Scientist: The target is a DUF1836 domain-containing protein from Carnobacteriaceae, possibly just one domain of it: MQEQSLLNYRKELLHFKIARWQELPNFDLYSDQVLKIVGSQLSFVHLPDGEFIITSTMINNYVKLGFLERPHKKKYERAHIAKLIVISLLKQILPLGDIQKGMALQIALHGEEEAYNIFCEELENAFKLIASVGIKENSSLLISDIRQDRLALKMVTLSVVSKLLTQKIISLDGLQAFDRQGENNNEK

The starting design is an 86-residue minibinder: RRRRRRRRLNLKLDEVSREFSKYFGGDHSRHARFFRVLREIIREDFDDPDKDGDDDDDSRERKQELFREFLRHFREILRERRAERR

Modelled complex:
Amino acid sequence: MQEQSLLNYRKELLHFKIARWQELPNFDLYSDQVLKIVGSQLSFVHLPDGEFIITSTMINNYVKLGFLERPHKKKYERAHIAKLIVISLLKQILPLGDIQKGMALQIALHGEEEAYNIFCEELENAFKLIASVGIKENSSLLISDIRQDRLALKMVTLSVVSKLLTQKIISLDGLQAFDRQGENNNEK
Amino acid sequence: RRRRRRRRLNLKLDEVSREFSKYFGGDHSRHARFFRVLREIIREDFDDPDKDGDDDDDSRERKQELFREFLRHFREILRERRAERR
Repeated sequence: MQEQSLLNYRKELLHFKIARWQELPNFDLYSDQVLKIVGSQLSFVHLPDGEFIITSTMINNYVKLGFLERPHKKKYERAHIAKLIVISLLKQILPLGDIQKGMALQIALHGEEEAYNIFCEELENAFKLIASVGIKENSSLLISDIRQDRLALKMVTLSVVSKLLTQKIISLDGLQAFDRQGENNNEK
Repeated sequence: RRRRRRRRLNLKLDEVSREFSKYFGGDHSRHARFFRVLREIIREDFDDPDKDGDDDDDSRERKQELFREFLRHFREILRERRAERR
């Protein structure tokens, strides 16, 4: 049933996990291996047919444009992987220049490790929040306890996950997905 | 010979997986999920056709180095987990 598809998707959002800095490999990898890591962590992003969230060409462009440090002898390390995860996800909703500025500010404030882990925390929190949106008619969404130093990060992660939910509803032929969401009204 | 090296790799990966599960409660923890991703990357690197056809010392050395670094990485994760349980 198509109602189970959206419900199953909400379960995926609710149980979403992304690797923290300590889990990212602290050893050298070739770009093809980095693509697999980043791709696996961002497998929840749905893209048009034939498009990938990350490619070797994209990595090379990020290095050329100064968004990513040059690899040593074509080998990538933990810091590269962390930045590639952030860049590849956020480029879905922000221009690269804004992403670079945001990353630079977060890294200056917290260092690379903590900045990445805060991003992961906020992303997972955004998934949990959005997973519950619209289950019942007239439900409300409350975003509370926002730290001022995390406001932009909370907004961008909510934006990404909101976009993903929107895309999923549309892909399920919107009206049918909406009808399955409205079954709570029918079950009264 | 290649089958023998693959068997040894899989046995060692299984051993590490069991030890990892002992501390992280199977596959549902954040660490366990990512461990599985890295394990598959190591296994796929061993099977990489571009490097399998060589069977030269440089290719073999590279694969062995990657595997040693993978083991070092997960031993460090396990060490950190033990420290957190205190």

Where do they meet?

Colleague: The binder's second helix lies along target P25, I37 and S40, and its third helix covers target F27. Charged target residues, including E23, K36 and E124, border this patch. All structures and binding effects here are computed, and only experiments could confirm them.

Scientist: What does S29A/H31D/F34Y/E69H do to the binder?

Colleague: Predicted binding is far weaker. Originally, binder F34 nestles among target A19, E23, L24, P25, I37 and Q41, while H31 touches target E23. The mutant has no reliable pose. An aspartate beside E23 or a hydroxyl in that largely nonpolar pocket could be costly, but neither is tested alone.

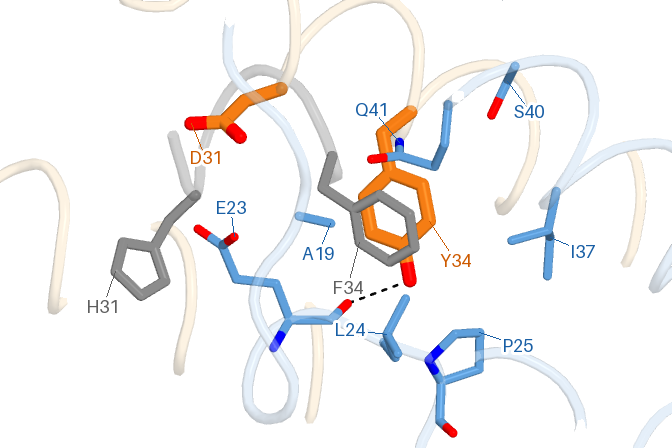
F34Y and H31D near target E23, P25 and I37, with old side chains gray, new ones orange and target residues blue. Here and below, any dashes link polar atoms that lie close in one sampled model; the description keeps to bonds found in a majority of the models.

Scientist: How about E44Q/R62K?

Colleague: It is a poorer predicted binder than the start. Binder E44 forms a salt bridge with target K36, which neutral glutamine cannot reproduce, whereas R62 only grazes target Y30. The missing charge is a plausible cause, though the mutant's placement is too uncertain to tell.

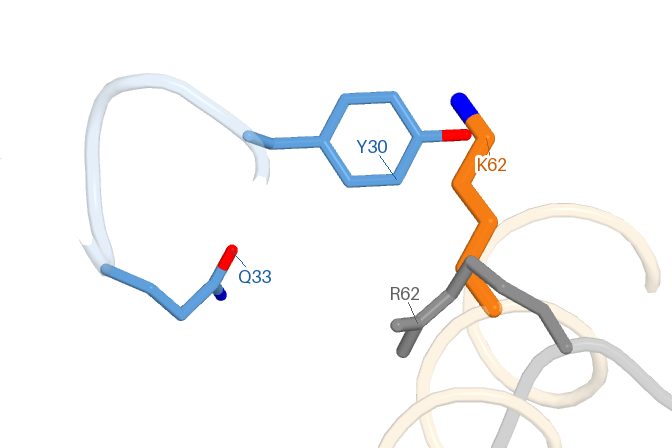
R62K beside target Y30 and Q33.

Scientist: And L66V/E80T?

Colleague: This pair is predicted to be harmful. Binder L66 rests on target F27, and E80 hardly reaches target Q22. The shorter valine may fall short of the ring, but there is no dependable pose to check.

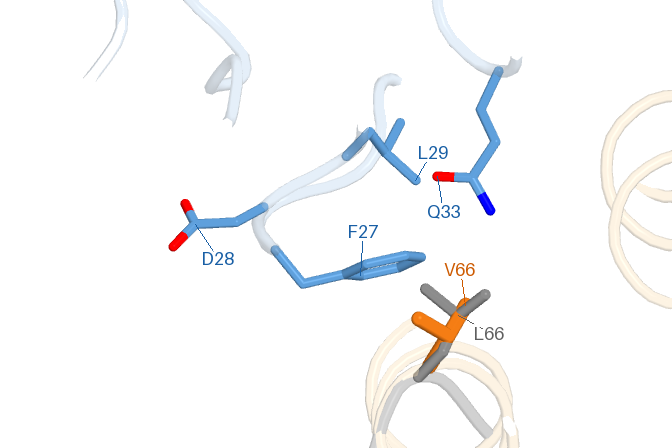
L66V near target F27, L29 and Q33.

Scientist: What happens with E69G/H73W?

Colleague: The modelled interaction gets stronger, making this the incumbent, the best design so far. Like the histidine, binder W73 hydrogen-bonds to the backbone of target E23 and lies against F27. Glycine largely gives up the glutamate's contact with F27, and binder E65 gains a salt bridge to target K75. A broader ring may suit F27, with glycine making room, though their contributions can't be separated.

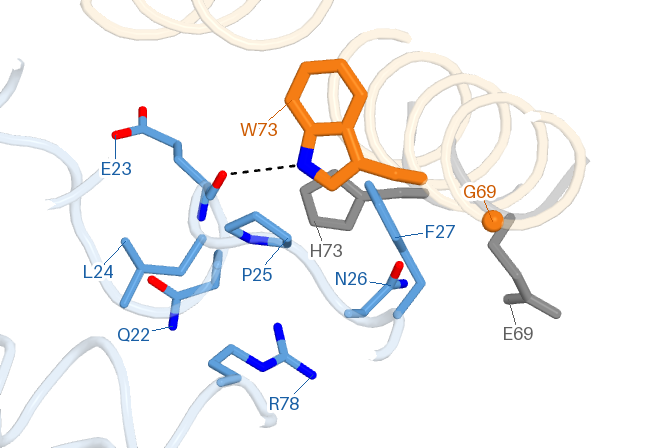
H73W and E69G near target E23, P25 and F27.

Scientist: What does V37T/I41K do to that incumbent?

Colleague: It is predicted to bind worse. Binder T37 adds a hydrogen bond to target S40, which valine only touched. K41 pairs with target D32 but abandons the isoleucine's packing on Q33, K36 and I37. An exposed salt bridge may be poor compensation for that nonpolar cover.

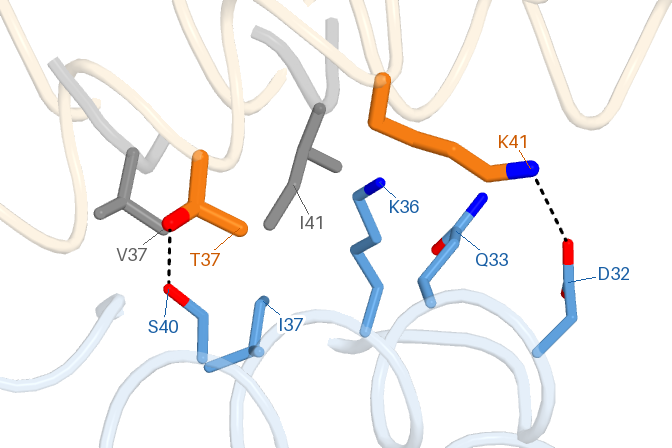
I41K and V37T near target D32, K36, I37 and S40.

Scientist: And R30I/I41Y?

Colleague: Predicted binding is about the same, so the incumbent stays. Binder I30 loses the arginine's salt bridge to target E23, but still packs there and escapes the nearby positive charges of K17 and R20. Y41 trades contact with target I37 for a hydrogen bond to D32. Gains and losses may cancel.

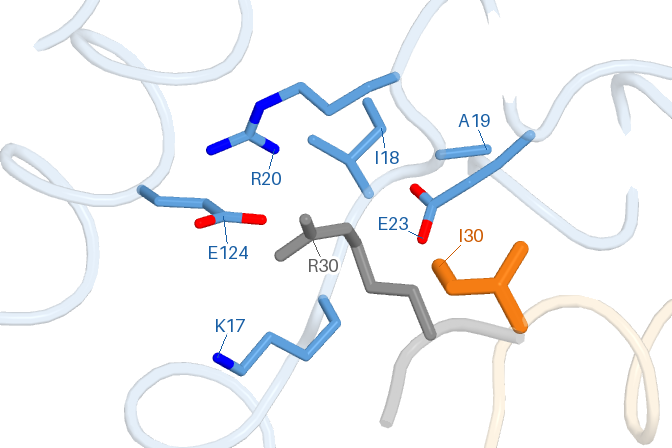
R30I among target K17, I18, R20 and E23.

Scientist: What about R33I/F34Y/F70Q/E80M?

Colleague: That mutant is a poorer predicted binder, and its pose shifts. Binder I33 cannot make the arginine's hydrogen bond to the backbone of target K17. Y34 bonds to the backbone of target E23 but loses the phenylalanine's broad packing, and M80 has no lasting contact. Q70 finds backbone partners at target Q22, L24 and N26, apparently without making up the difference.

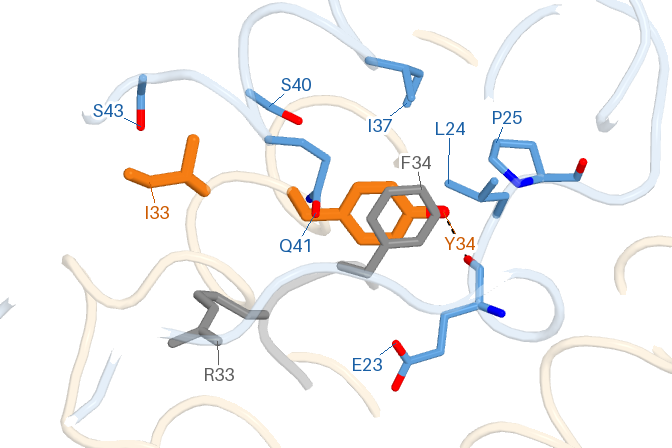
F34Y and R33I near target E23, I37 and S40.

Scientist: How does R33L/L38M/L66Y/G69E fare?

Colleague: The modelled interaction gets much weaker. Binder M38, Y66 and E69 all pack against target F27, but L33 loses the backbone bond to target K17, and W73 loses its bond to E23. Crowding around F27 might displace the tryptophan, although no single edit can be blamed.

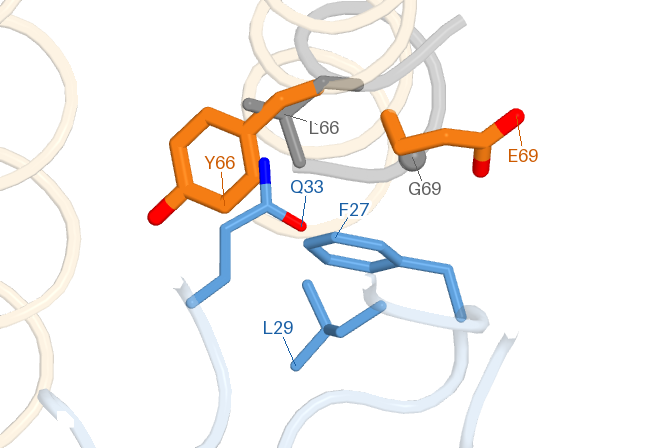
L66Y and G69E near target F27, L29 and Q33.

Scientist: And F34I/I41Q/D45L/F70H?

Colleague: These edits are predicted to be very harmful, leaving no trustworthy pose. Binder D45 and F70 only brush the target, but F34 and I41 both cover target I37. Shrinking one while making the other polar may undermine that hydrophobic patch.

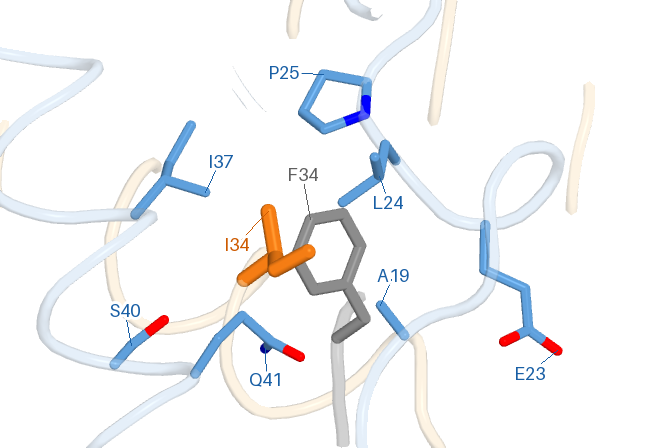
F34I among target A19, L24, P25 and I37.

Scientist: What comes of R62F/E80D?

Colleague: The pair is predicted to be harmless but no help, and isn't kept. Binder F62 still packs on target Y30, exchanging the arginine's salt bridge to D32 for contact with K75. D80 loses a marginal touch on target Q22. That salt bridge seems replaceable.

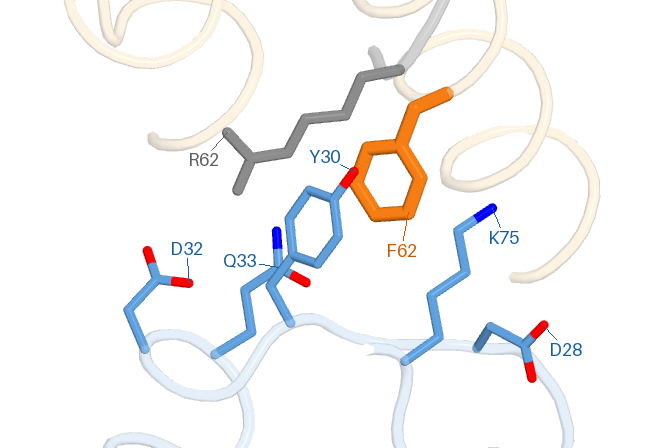
R62F near target Y30, D32 and K75.

Scientist: What about H31A/I77H?

Colleague: This is a better predicted binder and becomes the incumbent. Binder I77 leaned on target E23, whereas H77 hydrogen-bonds to the backbone of Q22. A31 mostly withdraws from E23, and binder R30 switches its salt bridge from target E23 to E124. A polar side chain may suit that exposed backbone, though the alanine could matter too.

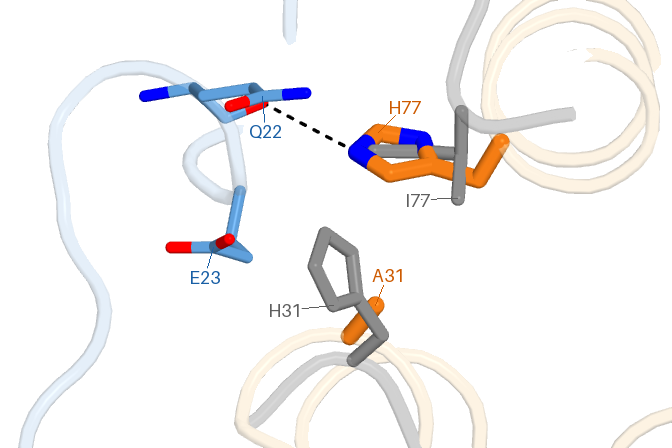
I77H and H31A beside target Q22 and E23.

Scientist: And F34L/R62K/E65R/F70Y on that background?

Colleague: Predicted binding is much weaker. Binder L34 keeps only target L24 from the phenylalanine's pocket, K62 loses the salt bridge to target D32, and Y70 remains peripheral. R65 replaces the partner of target K75 with a like charge, and W73's backbone bond disappears. Several of these losses may add up.

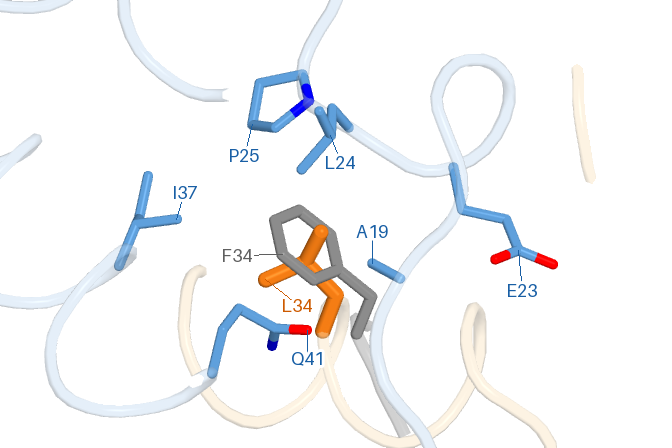
F34L among target L24, P25 and I37.

Scientist: What does R30S/R62N do?

Colleague: It is predicted to bind far worse. Binder S30 keeps a hydrogen bond to the backbone of target I18 but loses the arginine's packing along K17, R20 and E23, and its salt bridge to E124. N62 hydrogen-bonds to target Y30 and lets go of D32. Since isoleucine was tolerated at binder position 30, lost bulk may matter more than lost charge.

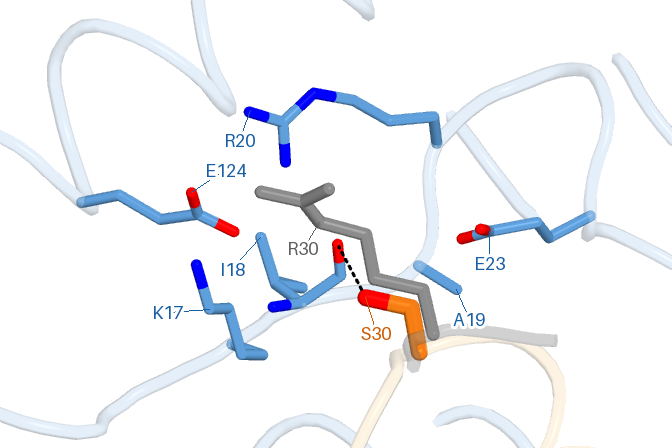
R30S near target I18, R20, E23 and E124.

Scientist: How about F34V/V37T/R62D/Q64R?

Colleague: The modelled interaction is essentially unchanged, so the incumbent stands. Binder V34 retains only target E23 and P25, but T37 hydrogen-bonds to S40 and packs on K36 and I37. D62 forms a salt bridge with target K75 in place of D32, and R64 stays clear of the target. The threonine may offset the lost ring.

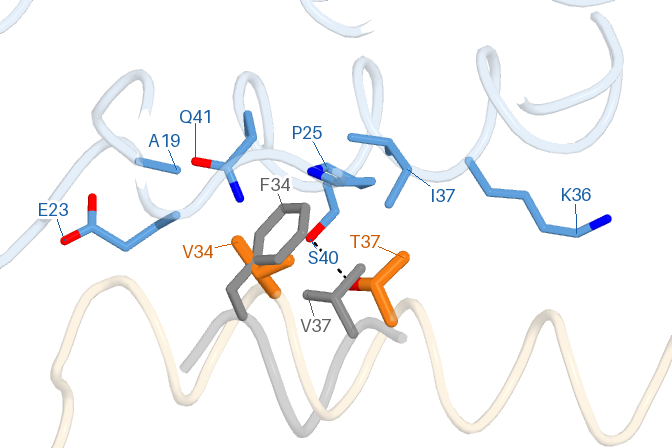
F34V and V37T near target E23, P25, I37 and S40.

Scientist: And H28G/F34V/V37T/F46I?

Colleague: Predicted binding is stronger, and this mutant takes over. Binder V34 now touches only target E23, T37 again bonds to S40, and R30 and R33 gain packing on target I18, A19 and F16. G28 merely skims target K17, as the histidine did, and position 46 makes no lasting contact either way. The previous mutant shares F34V/V37T, so the difference presumably lies at binder positions 28, 46, 62 or 64, but the contacts don't explain it.

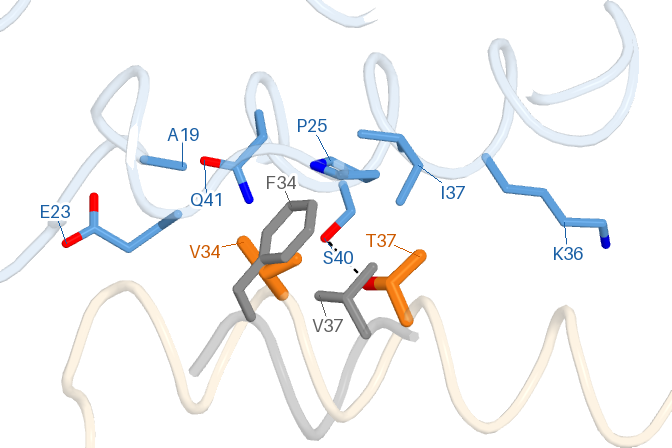
F34V and V37T near target E23, K36, I37 and S40.

Scientist: Which design is best overall?

Colleague: That one, carrying E69G/H73W, H31A/I77H and H28G/F34V/V37T/F46I. It is predicted to bind far better than the start, with a confidently modelled interface: RRRRRRRRLNLKLDEVSREFSKYFGGDGSRAARVFRTLREIIREDIDDPDKDGDDDDDSRERKQELFRGFLRWFREHLRERRAERR

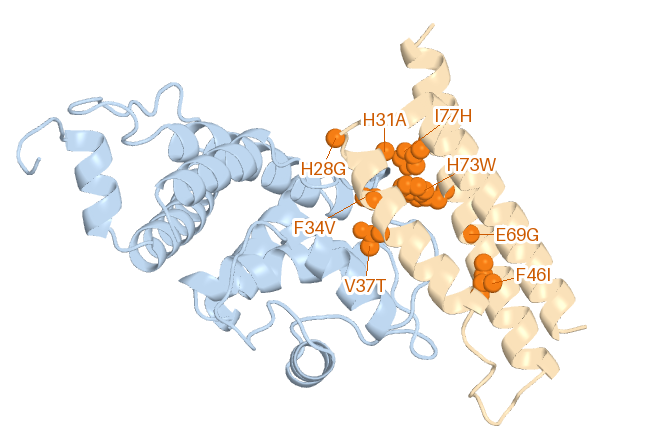
The final complex, with the target pale blue, the binder pale orange and side chains that differ from the start as orange spheres.

Scientist: So what does this target want from a binder?

Colleague: The predictions favor nonpolar cover over target P25, F27 and I37, supplied by binder L38, I41, L66 and W73, with tiny G69 beside the tryptophan. Around that, they favor hydrogen bonds from binder R33, W73 and H77 to the target backbone at K17, E23 and Q22, and from T37 to target S40. Acidic side chains at binder positions 44 and 65 match target K36 and K75. Position 30 seems to need a substantial side chain, while 62 is more forgiving.

They disfavor mutants with serine at binder position 30, aliphatic residues at 33, lysine or glutamine at 41, lost acids at 44 or 65, or extra bulk crowding target F27. At position 34, phenylalanine works in the models, as does valine alongside T37, while tyrosine, leucine and isoleucine appear only in poorer predicted binders. Every edit comes with others, so these preferences remain inferences.